# Editing a nanobody against a stress-response A/B barrel protein

The target was the stress-response A/B barrel domain-containing protein from Ceratobasidiaceae.

Target sequence: MSDRFVVFVTIVPKTPEQQKDVVQLLHDVRPAWLALPGSLSHDVGTAKDGDELGTVYLTEIYSSPQGLTDFSKIPEHDQMKEKLMPIIQADKLVITQVVTNGEFSK

Starting nanobody, numbered sequentially rather than by an antibody scheme: QVQLQESGGGLVQPGGSLRLSCAASGFTLSMHAMSWVRQAPGEGREWVSGIDSFEGATDYADSVKGRFTIARDNVKNTLYLLMDSLKSDDTAVYYCAKGRKFSILEDLSDFDSWGQGTQVTVSS

Modelled complex:
């Protein structure tokens, strides 16, 4: 078994109408993110039944914490965040880093 | 108005531990790259550790890797440096620094705000 490094992010846009803009910015970085060797999974979601705030949920999975560090150092990371930060509510940003206890397959 | 205030320094024996705190006001800490930088007596400033905006990617200078941990509490808007296995070479004033960009930055010119520093002294 190998541990995975998982990052959960909850993002509330400044207005509910900007939810799609947040989703698009997260999608646009995927090719550069995927090119990094430690990148395993990048999932962007919204509430199953919707919500009034337009919250966006991001899950990133890396082979180790080095994967996240490597992403932090590419130019596409800064470029994405320059466009993202003006359209989100900073005080509602939630970030959780998790180390899983292994990988199970069926 | 951006302000950074370090605390938690002190005198400790080799092998000891300390936790430094950096209380931030005037900005949301998680939306900026943040670093710890130290200055030993008679030396220039040396980057120690950084954490990026948003996801919280971390990195460390080789000299502290495995011994120091950078952490962030977004509710308290506070940055931490957890220091274990302290050595005499770790004696320095430790500064909290706010990055100009969103990524982890090691170049000192990339920081636009600094705290006043907290003294860490490691001696037997």
């Amino acid at each position: 078994m190998s541990d995975r490094f998982v990052v959960f992010v909850t993002i509330v846009p400044k207005t509910p109408e900007q939810q799609k803009d947040v989703v698009q910015l997260l999608h646009d970085v995927r090719p550069a993110w995927l090119a990094l060797p430690g990148s395993l999974s990048h999932d962007v979601g919204t509430a199953k039944d919707g919500d009034e705030l337009g919250t966006v949920y991001l899950t990133e999975i890396y082979s180790s914490p080095q994967g996240l560090t490597d992403f932090s150092k590419i130019p596409e990371h800064d470029q994405m965040k320059e466009k993202l930060m003006p359209i989100i509510q900073a005080d509602k940003l939630v970030i959780t880093q998790v180390v899983t206890n292994g990988e199970f397959s069926k | 108005q951006v302000q950074l205030q370090e605390s938690g320094g002190g005198l400790v024996q080799p092998g000891g531990s300390l936790r430094l705190s950096c209380a931030a006001s005037g900005f949301t800490l998680s939306m900026h790259a943040m670093s710890w930088v130290r200055q030993a007596p008679g030396e220039g400033r040396e980057w120690v550790s950084g954490i990026d905006s948003f996801e919280g990617a971390t990195d460390y200078a080789d000299s502290v890797k495995g011994r120091f941990t950078i952490a962030r509490d977004n509710v308290k808007n506070t940055l931490y440096l957890l220091m274990d296995s302290l050595k005499s070479d770790d004696t320095a004033v430790y500064y909290c620094a706010k990055g100009r960009k969103f990524s982890i930055l090691e170049d000192l010119s990339d920081f636009d705000s600094w705290g006043q520093g907290t003294q860490v002294t490691v001696s037997s």

All structures and binding effects described here were computed, not measured.

## CDR1 and CDR2 across the target's helices and strands

The first mutant carried M31E in CDR1, where the binder's methionine had rested against the target's Met85 and Ala90. The edit was predicted to be neutral. Glu31 only grazed Ala90, while several contacts shifted elsewhere. A charge is a poor partner for this nonpolar patch, so the methionine's packing was probably either modest in value or offset by those shifts. The starting sequence remained the working design.

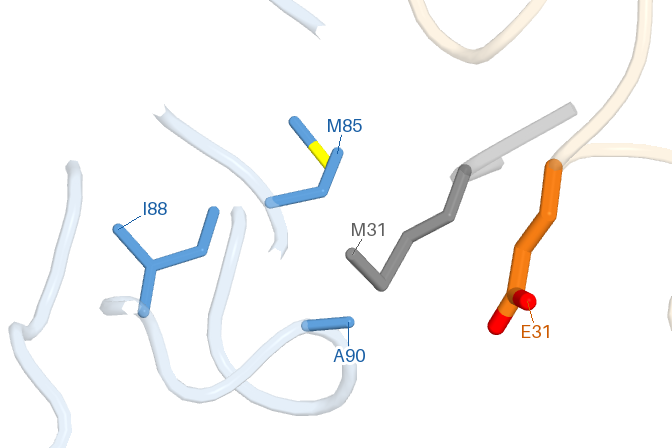
M31E beside target Met85, Ile88 and Ala90, with the old side chain in gray, the new one in orange and target residues in blue. These views use one predicted model apiece and draw its polar contacts as dashes; the text follows the consensus of the predictions, so the two can differ.

E55Y replaced a CDR2 glutamate that formed a salt bridge with target Lys81, touched Leu68, hydrogen-bonded through its backbone to Gln97 and sat near the like-charged Glu60. This mutant was predicted to bind worse. Tyr55 hydrogen-bonded to Glu60 and packed widely, reaching target Val7, Phe71 and His77, but the salt bridge was gone, as were hydrogen bonds from binder Asp52 and Ile104 to target Ser72. The large neutral ring may have cost more in fit and charge pairing than its packing returned.

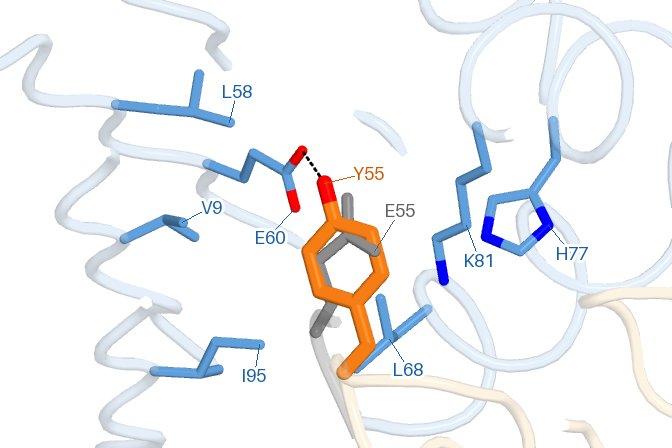
E55Y among target Glu60, Leu68, His77 and Lys81.

S30N changed a CDR1 serine that had no lasting contact with the target. By the model, binding was about as likely as before. Asn30 found no stable partner either, which probably explained why this polar exchange mattered so little. It was not kept.

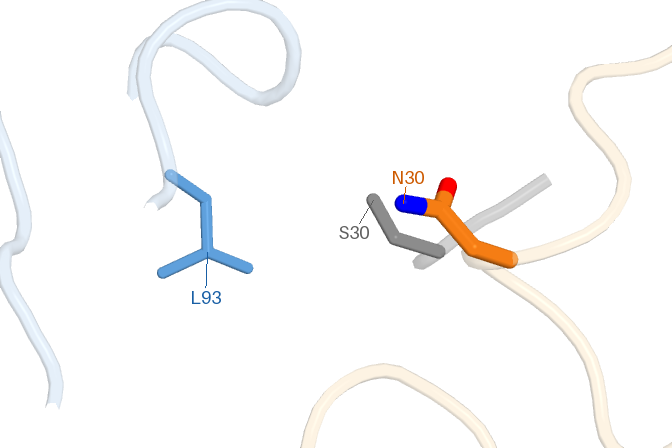
S30N near target Leu93.

## CDR2 around the target's Ser72 and Lys81

D52L removed a CDR2 aspartate that lay against target Ser72, hydrogen-bonded to it and paired with the charge of Lys81. The edit was predicted to be strongly deleterious. The model could not place this mutant reliably, leaving no new contacts to interpret. Leucine resembles aspartate in shape but has a nonpolar side chain, so the loss of polar pairing was a plausible cause.

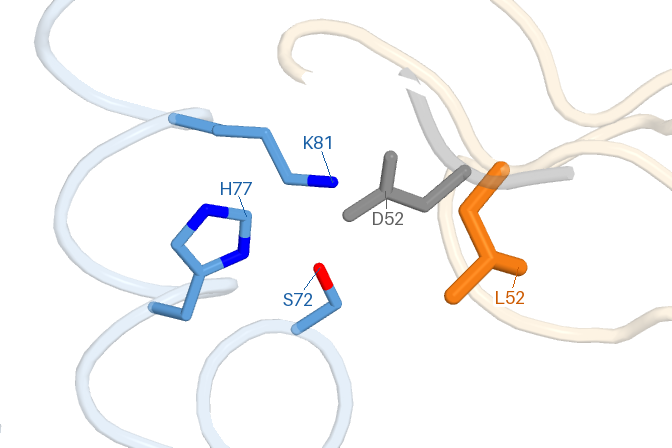
D52L with target Ser72, His77 and Lys81.

A57P put proline in place of a CDR2 alanine that touched target Leu68. It was predicted to be tolerated, without a gain. Pro57 contacted target Leu68 and Ser72, while binder Asp52 lost its hold on Ser72 and nearby hydrogen bonds rearranged. The compact ring seemed to fit by trading some contacts for others, and the working design kept alanine.

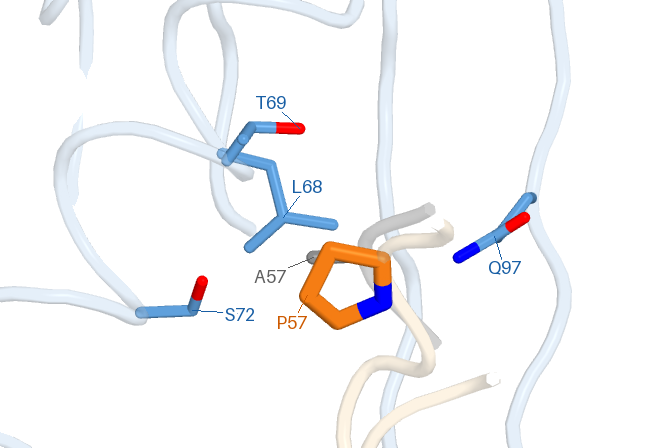
A57P beside target Leu68, Thr69, Ser72 and Gln97.

S53K altered a CDR2 serine whose side chain and backbone both hydrogen-bonded to target Lys81. The mutant was far less likely to bind, by the model. No dependable bound arrangement emerged. A long, positive side chain would probably both forfeit the hydroxyl's bond and repel the target's lysine.

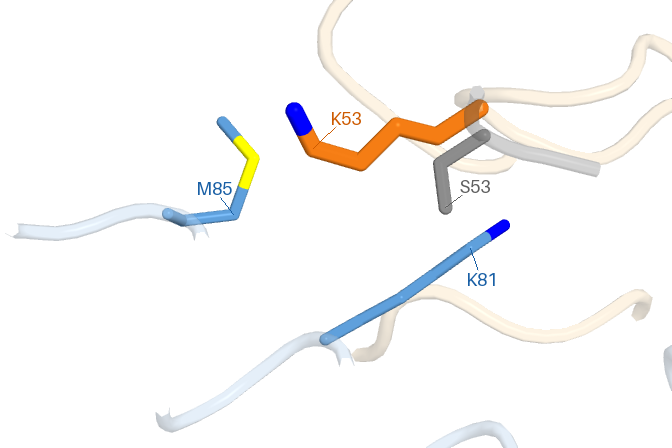
S53K next to target Lys81 and Met85.

F54D exchanged the CDR2 phenylalanine that leaned on target Lys81, Met85 and Leu93. This edit was predicted to be damaging. Asp54 formed a salt bridge with Lys81 and touched target Leu93 and Ile95, but no longer reached Met85, and binder Ser53 lost its backbone bond to Lys81. The new charge pair apparently could not repay the cost of putting a carboxylate in largely hydrophobic surroundings.

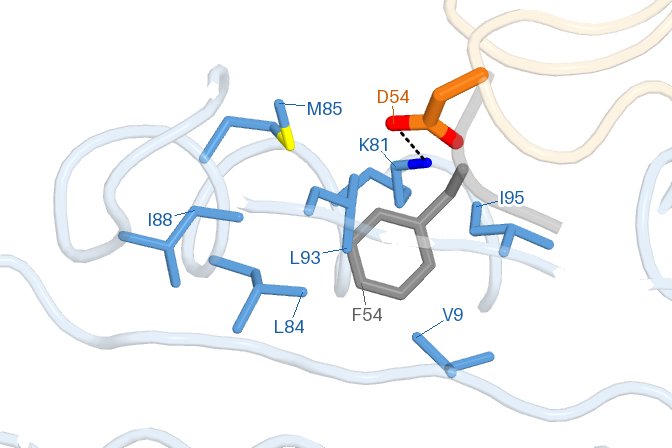
F54D among target Lys81, Met85, Leu93 and Ile95.

A57I returned to the binder's alanine beside target Leu68. The mutant was predicted to bind much worse. Its placement on the target was too uncertain to yield contacts. Since alanine and proline had both been accommodated, the bulkier, beta-branched isoleucine may simply have lacked room.

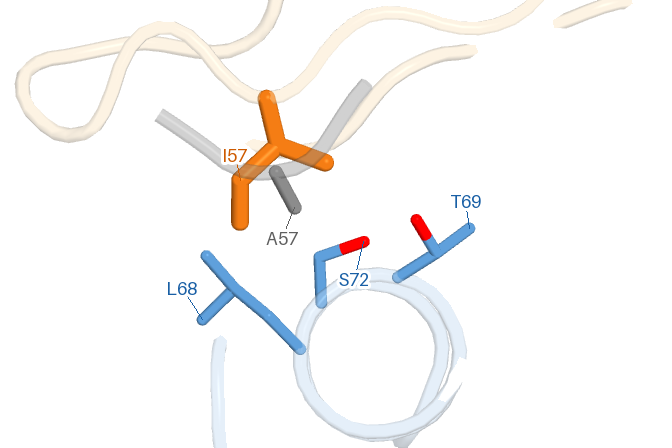
A57I with target Leu68, Thr69 and Ser72.

## The surface around the target's Leu93

F54M substituted methionine for the binder's aromatic ring against target Lys81, Met85 and Leu93. The edit was predicted to be highly beneficial, and it entered the working design. Met54 kept those partners and added target Val9 and Leu84, although binder Asp52 and Ile104 lost their hydrogen bonds to target Ser72. A flexible, unbranched side chain probably followed this hydrophobic pocket more closely than a rigid ring could.

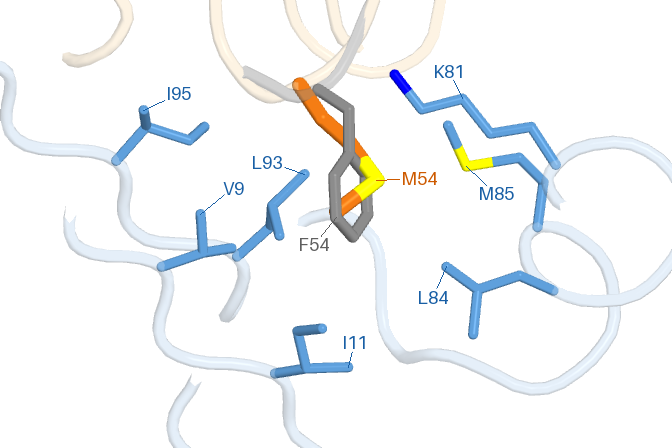
F54M among target Val9, Ile11, Lys81, Leu84, Met85 and Leu93.

S30I changed the CDR1 serine, which in the Met54 design brushed target Leu93 and Ile95. This mutant was predicted to bind better and became the working design. Ile30 settled against Leu93. Binder Asp52 and Ile104 regained their hydrogen bonds to target Ser72, while Asp52 gave up one to target His77. The likely benefit was nonpolar cover for Leu93, though the shifted bonds may have contributed.

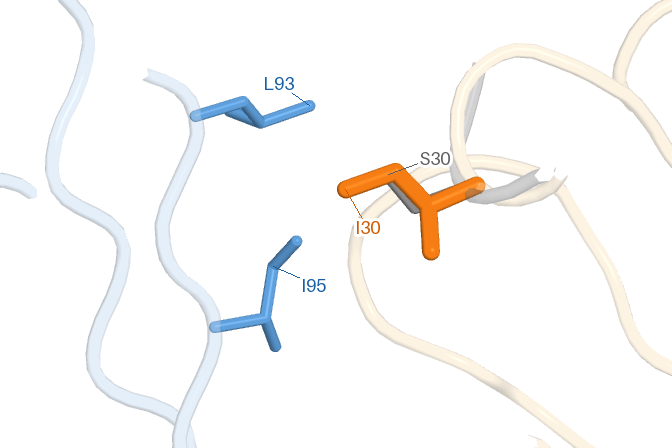
S30I beside target Leu93 and Ile95.

M54F restored phenylalanine with Ile30 in place, replacing a methionine that now contacted target Ile11, Lys81, Leu84, Met85 and Leu93. The reversal was predicted to be severely damaging. Phe54 touched target Lys81, Leu84, Ile88 and Leu93 but missed Ile11 and Met85. Methionine was thus favored with either serine or isoleucine at binder position 30, suggesting that the pocket selected for shape as well as hydrophobicity.

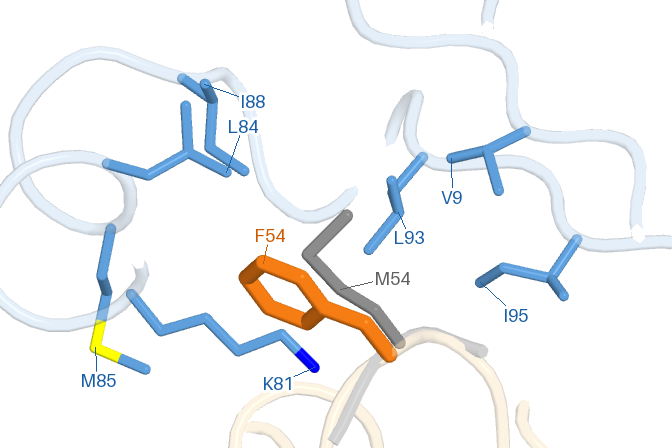
M54F with target Lys81, Leu84, Met85, Ile88 and Leu93.

L29I swapped a CDR1 leucine that made no persistent target contact for its isomer. The predicted effect was neutral. Ile29 also stayed clear of the target, so this conservative change probably left the interface undisturbed. The working design retained leucine.

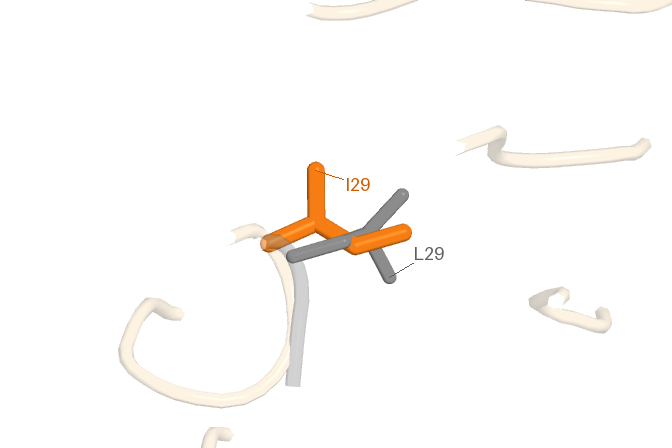
L29I, with no target residue close enough to be drawn.

## CDR2 along the target's Ser72, Glu60 and Gln97

D52Y replaced the binder's aspartate, which in the working design touched and hydrogen-bonded to target Ser72. By the model, this mutant was much less likely to bind. Tyr52 still touched Ser72 but made no hydrogen bond to it. Binder Ser53 lost its backbone bond to target Lys81, and CDR1 lost packing from Thr28 to target Ala90 and from Met31 to target Ile88. Together with D52L, this suggested a need for a small polar or acidic residue. The Ser72 bond alone was an unlikely explanation, because F54M had also lost it.

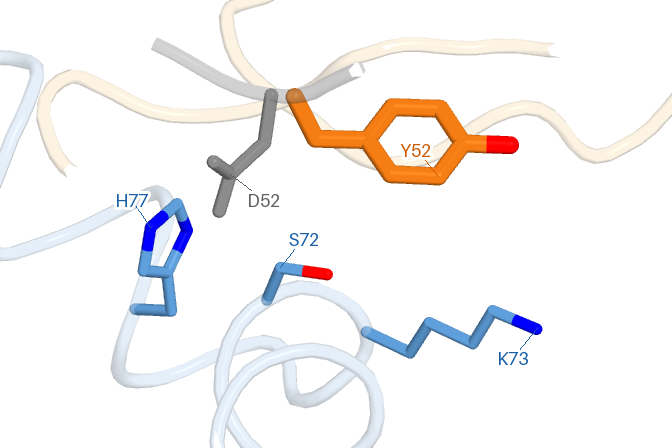
D52Y near target Ser72, Lys73 and His77.

E55H revisited the binder's glutamate, now lying against target Val7, Glu60 and Leu68 and still paired with Lys81. The edit was predicted to be tolerated but no improvement, so glutamate stayed. His55 hydrogen-bonded to target Glu60 and Lys81 and kept the Leu68 contact and the backbone bond to Gln97. Those new bonds and the relief of like-charge repulsion may have balanced the lost salt bridge.

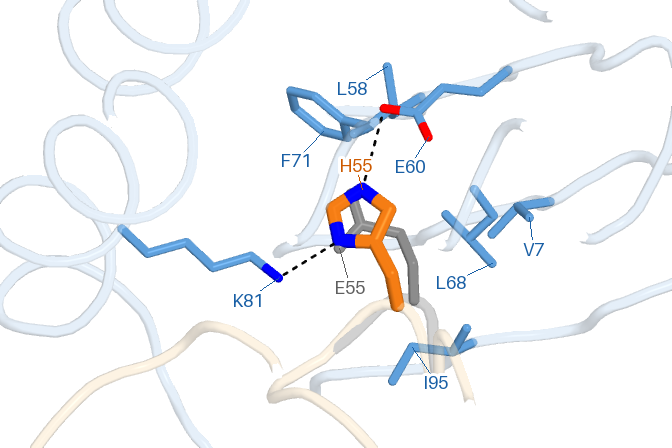
E55H among target Val7, Glu60, Leu68 and Lys81.

G56I added a side chain to a CDR2 glycine whose backbone hydrogen-bonded to target Gln97. It was predicted to be highly deleterious. Ile56 kept that bond and gained packing against target Ile95, so the contacts did not explain the result. Glycine can adopt backbone angles that strain other residues, and the loop may have depended on that freedom.

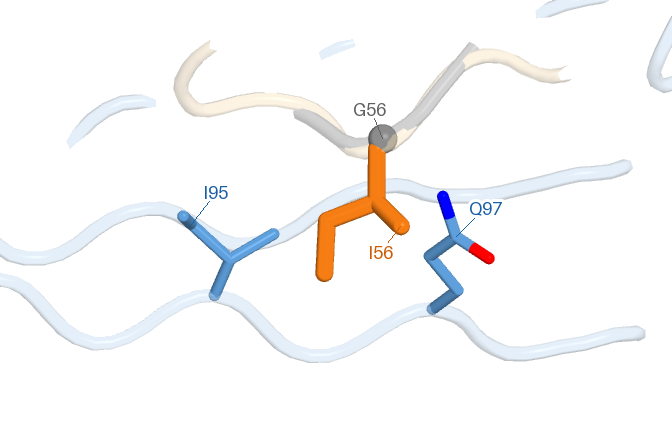
G56I beside target Ile95 and Gln97.

E55S shortened the binder's side chain that reached target Val7, Glu60, Leu68 and Lys81. The mutant was predicted to bind far worse. Ser55 retained only the Leu68 contact and the backbone bond to target Gln97. Binder Asp52 bonded to target His77 and Lys81 instead of Ser72, and binder Ile104 also lost its Ser72 bond. Serine was probably too short to fill this site and engage Lys81 as glutamate and histidine had.

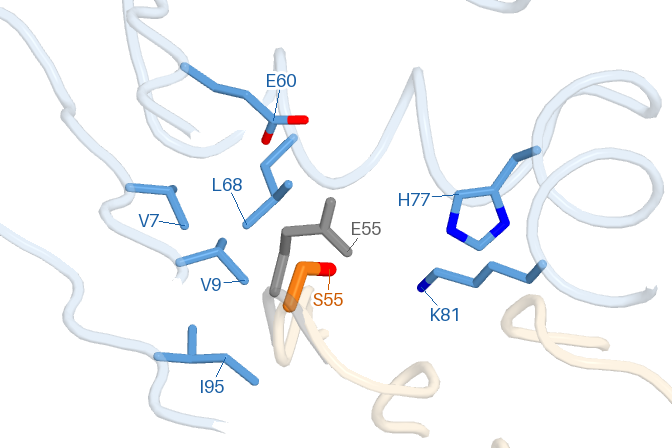
E55S with target Val7, Glu60, Leu68, His77 and Lys81.

## The whole interface

The best design carried S30I and F54M. It was predicted to bind far better than the starting nanobody, and its interface was modelled with confidence.

Final sequence: QVQLQESGGGLVQPGGSLRLSCAASGFTLIMHAMSWVRQAPGEGREWVSGIDSMEGATDYADSVKGRFTIARDNVKNTLYLLMDSLKSDDTAVYYCAKGRKFSILEDLSDFDSWGQGTQVTVSS

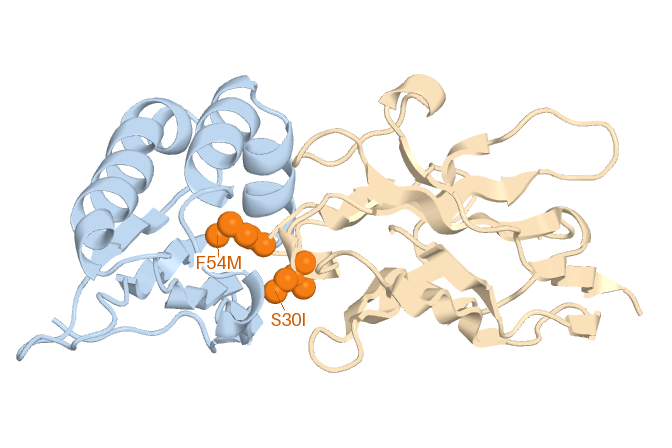
The final complex, with the target in pale blue, the binder in pale orange and the side chains changed by S30I and F54M as orange spheres.

The predictions favored a binder whose CDR2 combined hydrophobic fit with well-placed polar groups. Position 54 did best with flexible, nonpolar methionine in the pocket lined by target Ile11, Leu84, Met85 and Leu93, supported by isoleucine at CDR1 position 30. Small polar residues were preferred at binder Asp52 and Ser53, facing target Ser72 and Lys81. Position 55 suited a medium-sized polar side chain able to bond to Lys81, either glutamate or histidine. Compact residues suited the next positions, glycine at 56 and alanine or proline at 57, while positions 29 and 31 tolerated the edits tried.

Other modelled contacts were never edited, so their importance remained untested. Binder Thr58 bonded to target Thr69, and binder Asp59 and Glu106 formed salt bridges with target Lys73. In CDR3, Phe102 covered target Lys81, Glu82 and Met85, while binder Ser103 hydrogen-bonded to target Ser72, His77 and Asp78.

The predictions argued against leucine or tyrosine at binder position 52, lysine at 53, aspartate or phenylalanine at 54, serine or tyrosine at 55, and branched bulk at 56 or 57. Extra contacts alone did not ensure better predicted binding, which seemed to depend on matching each side chain's size, flexibility and polarity to its site.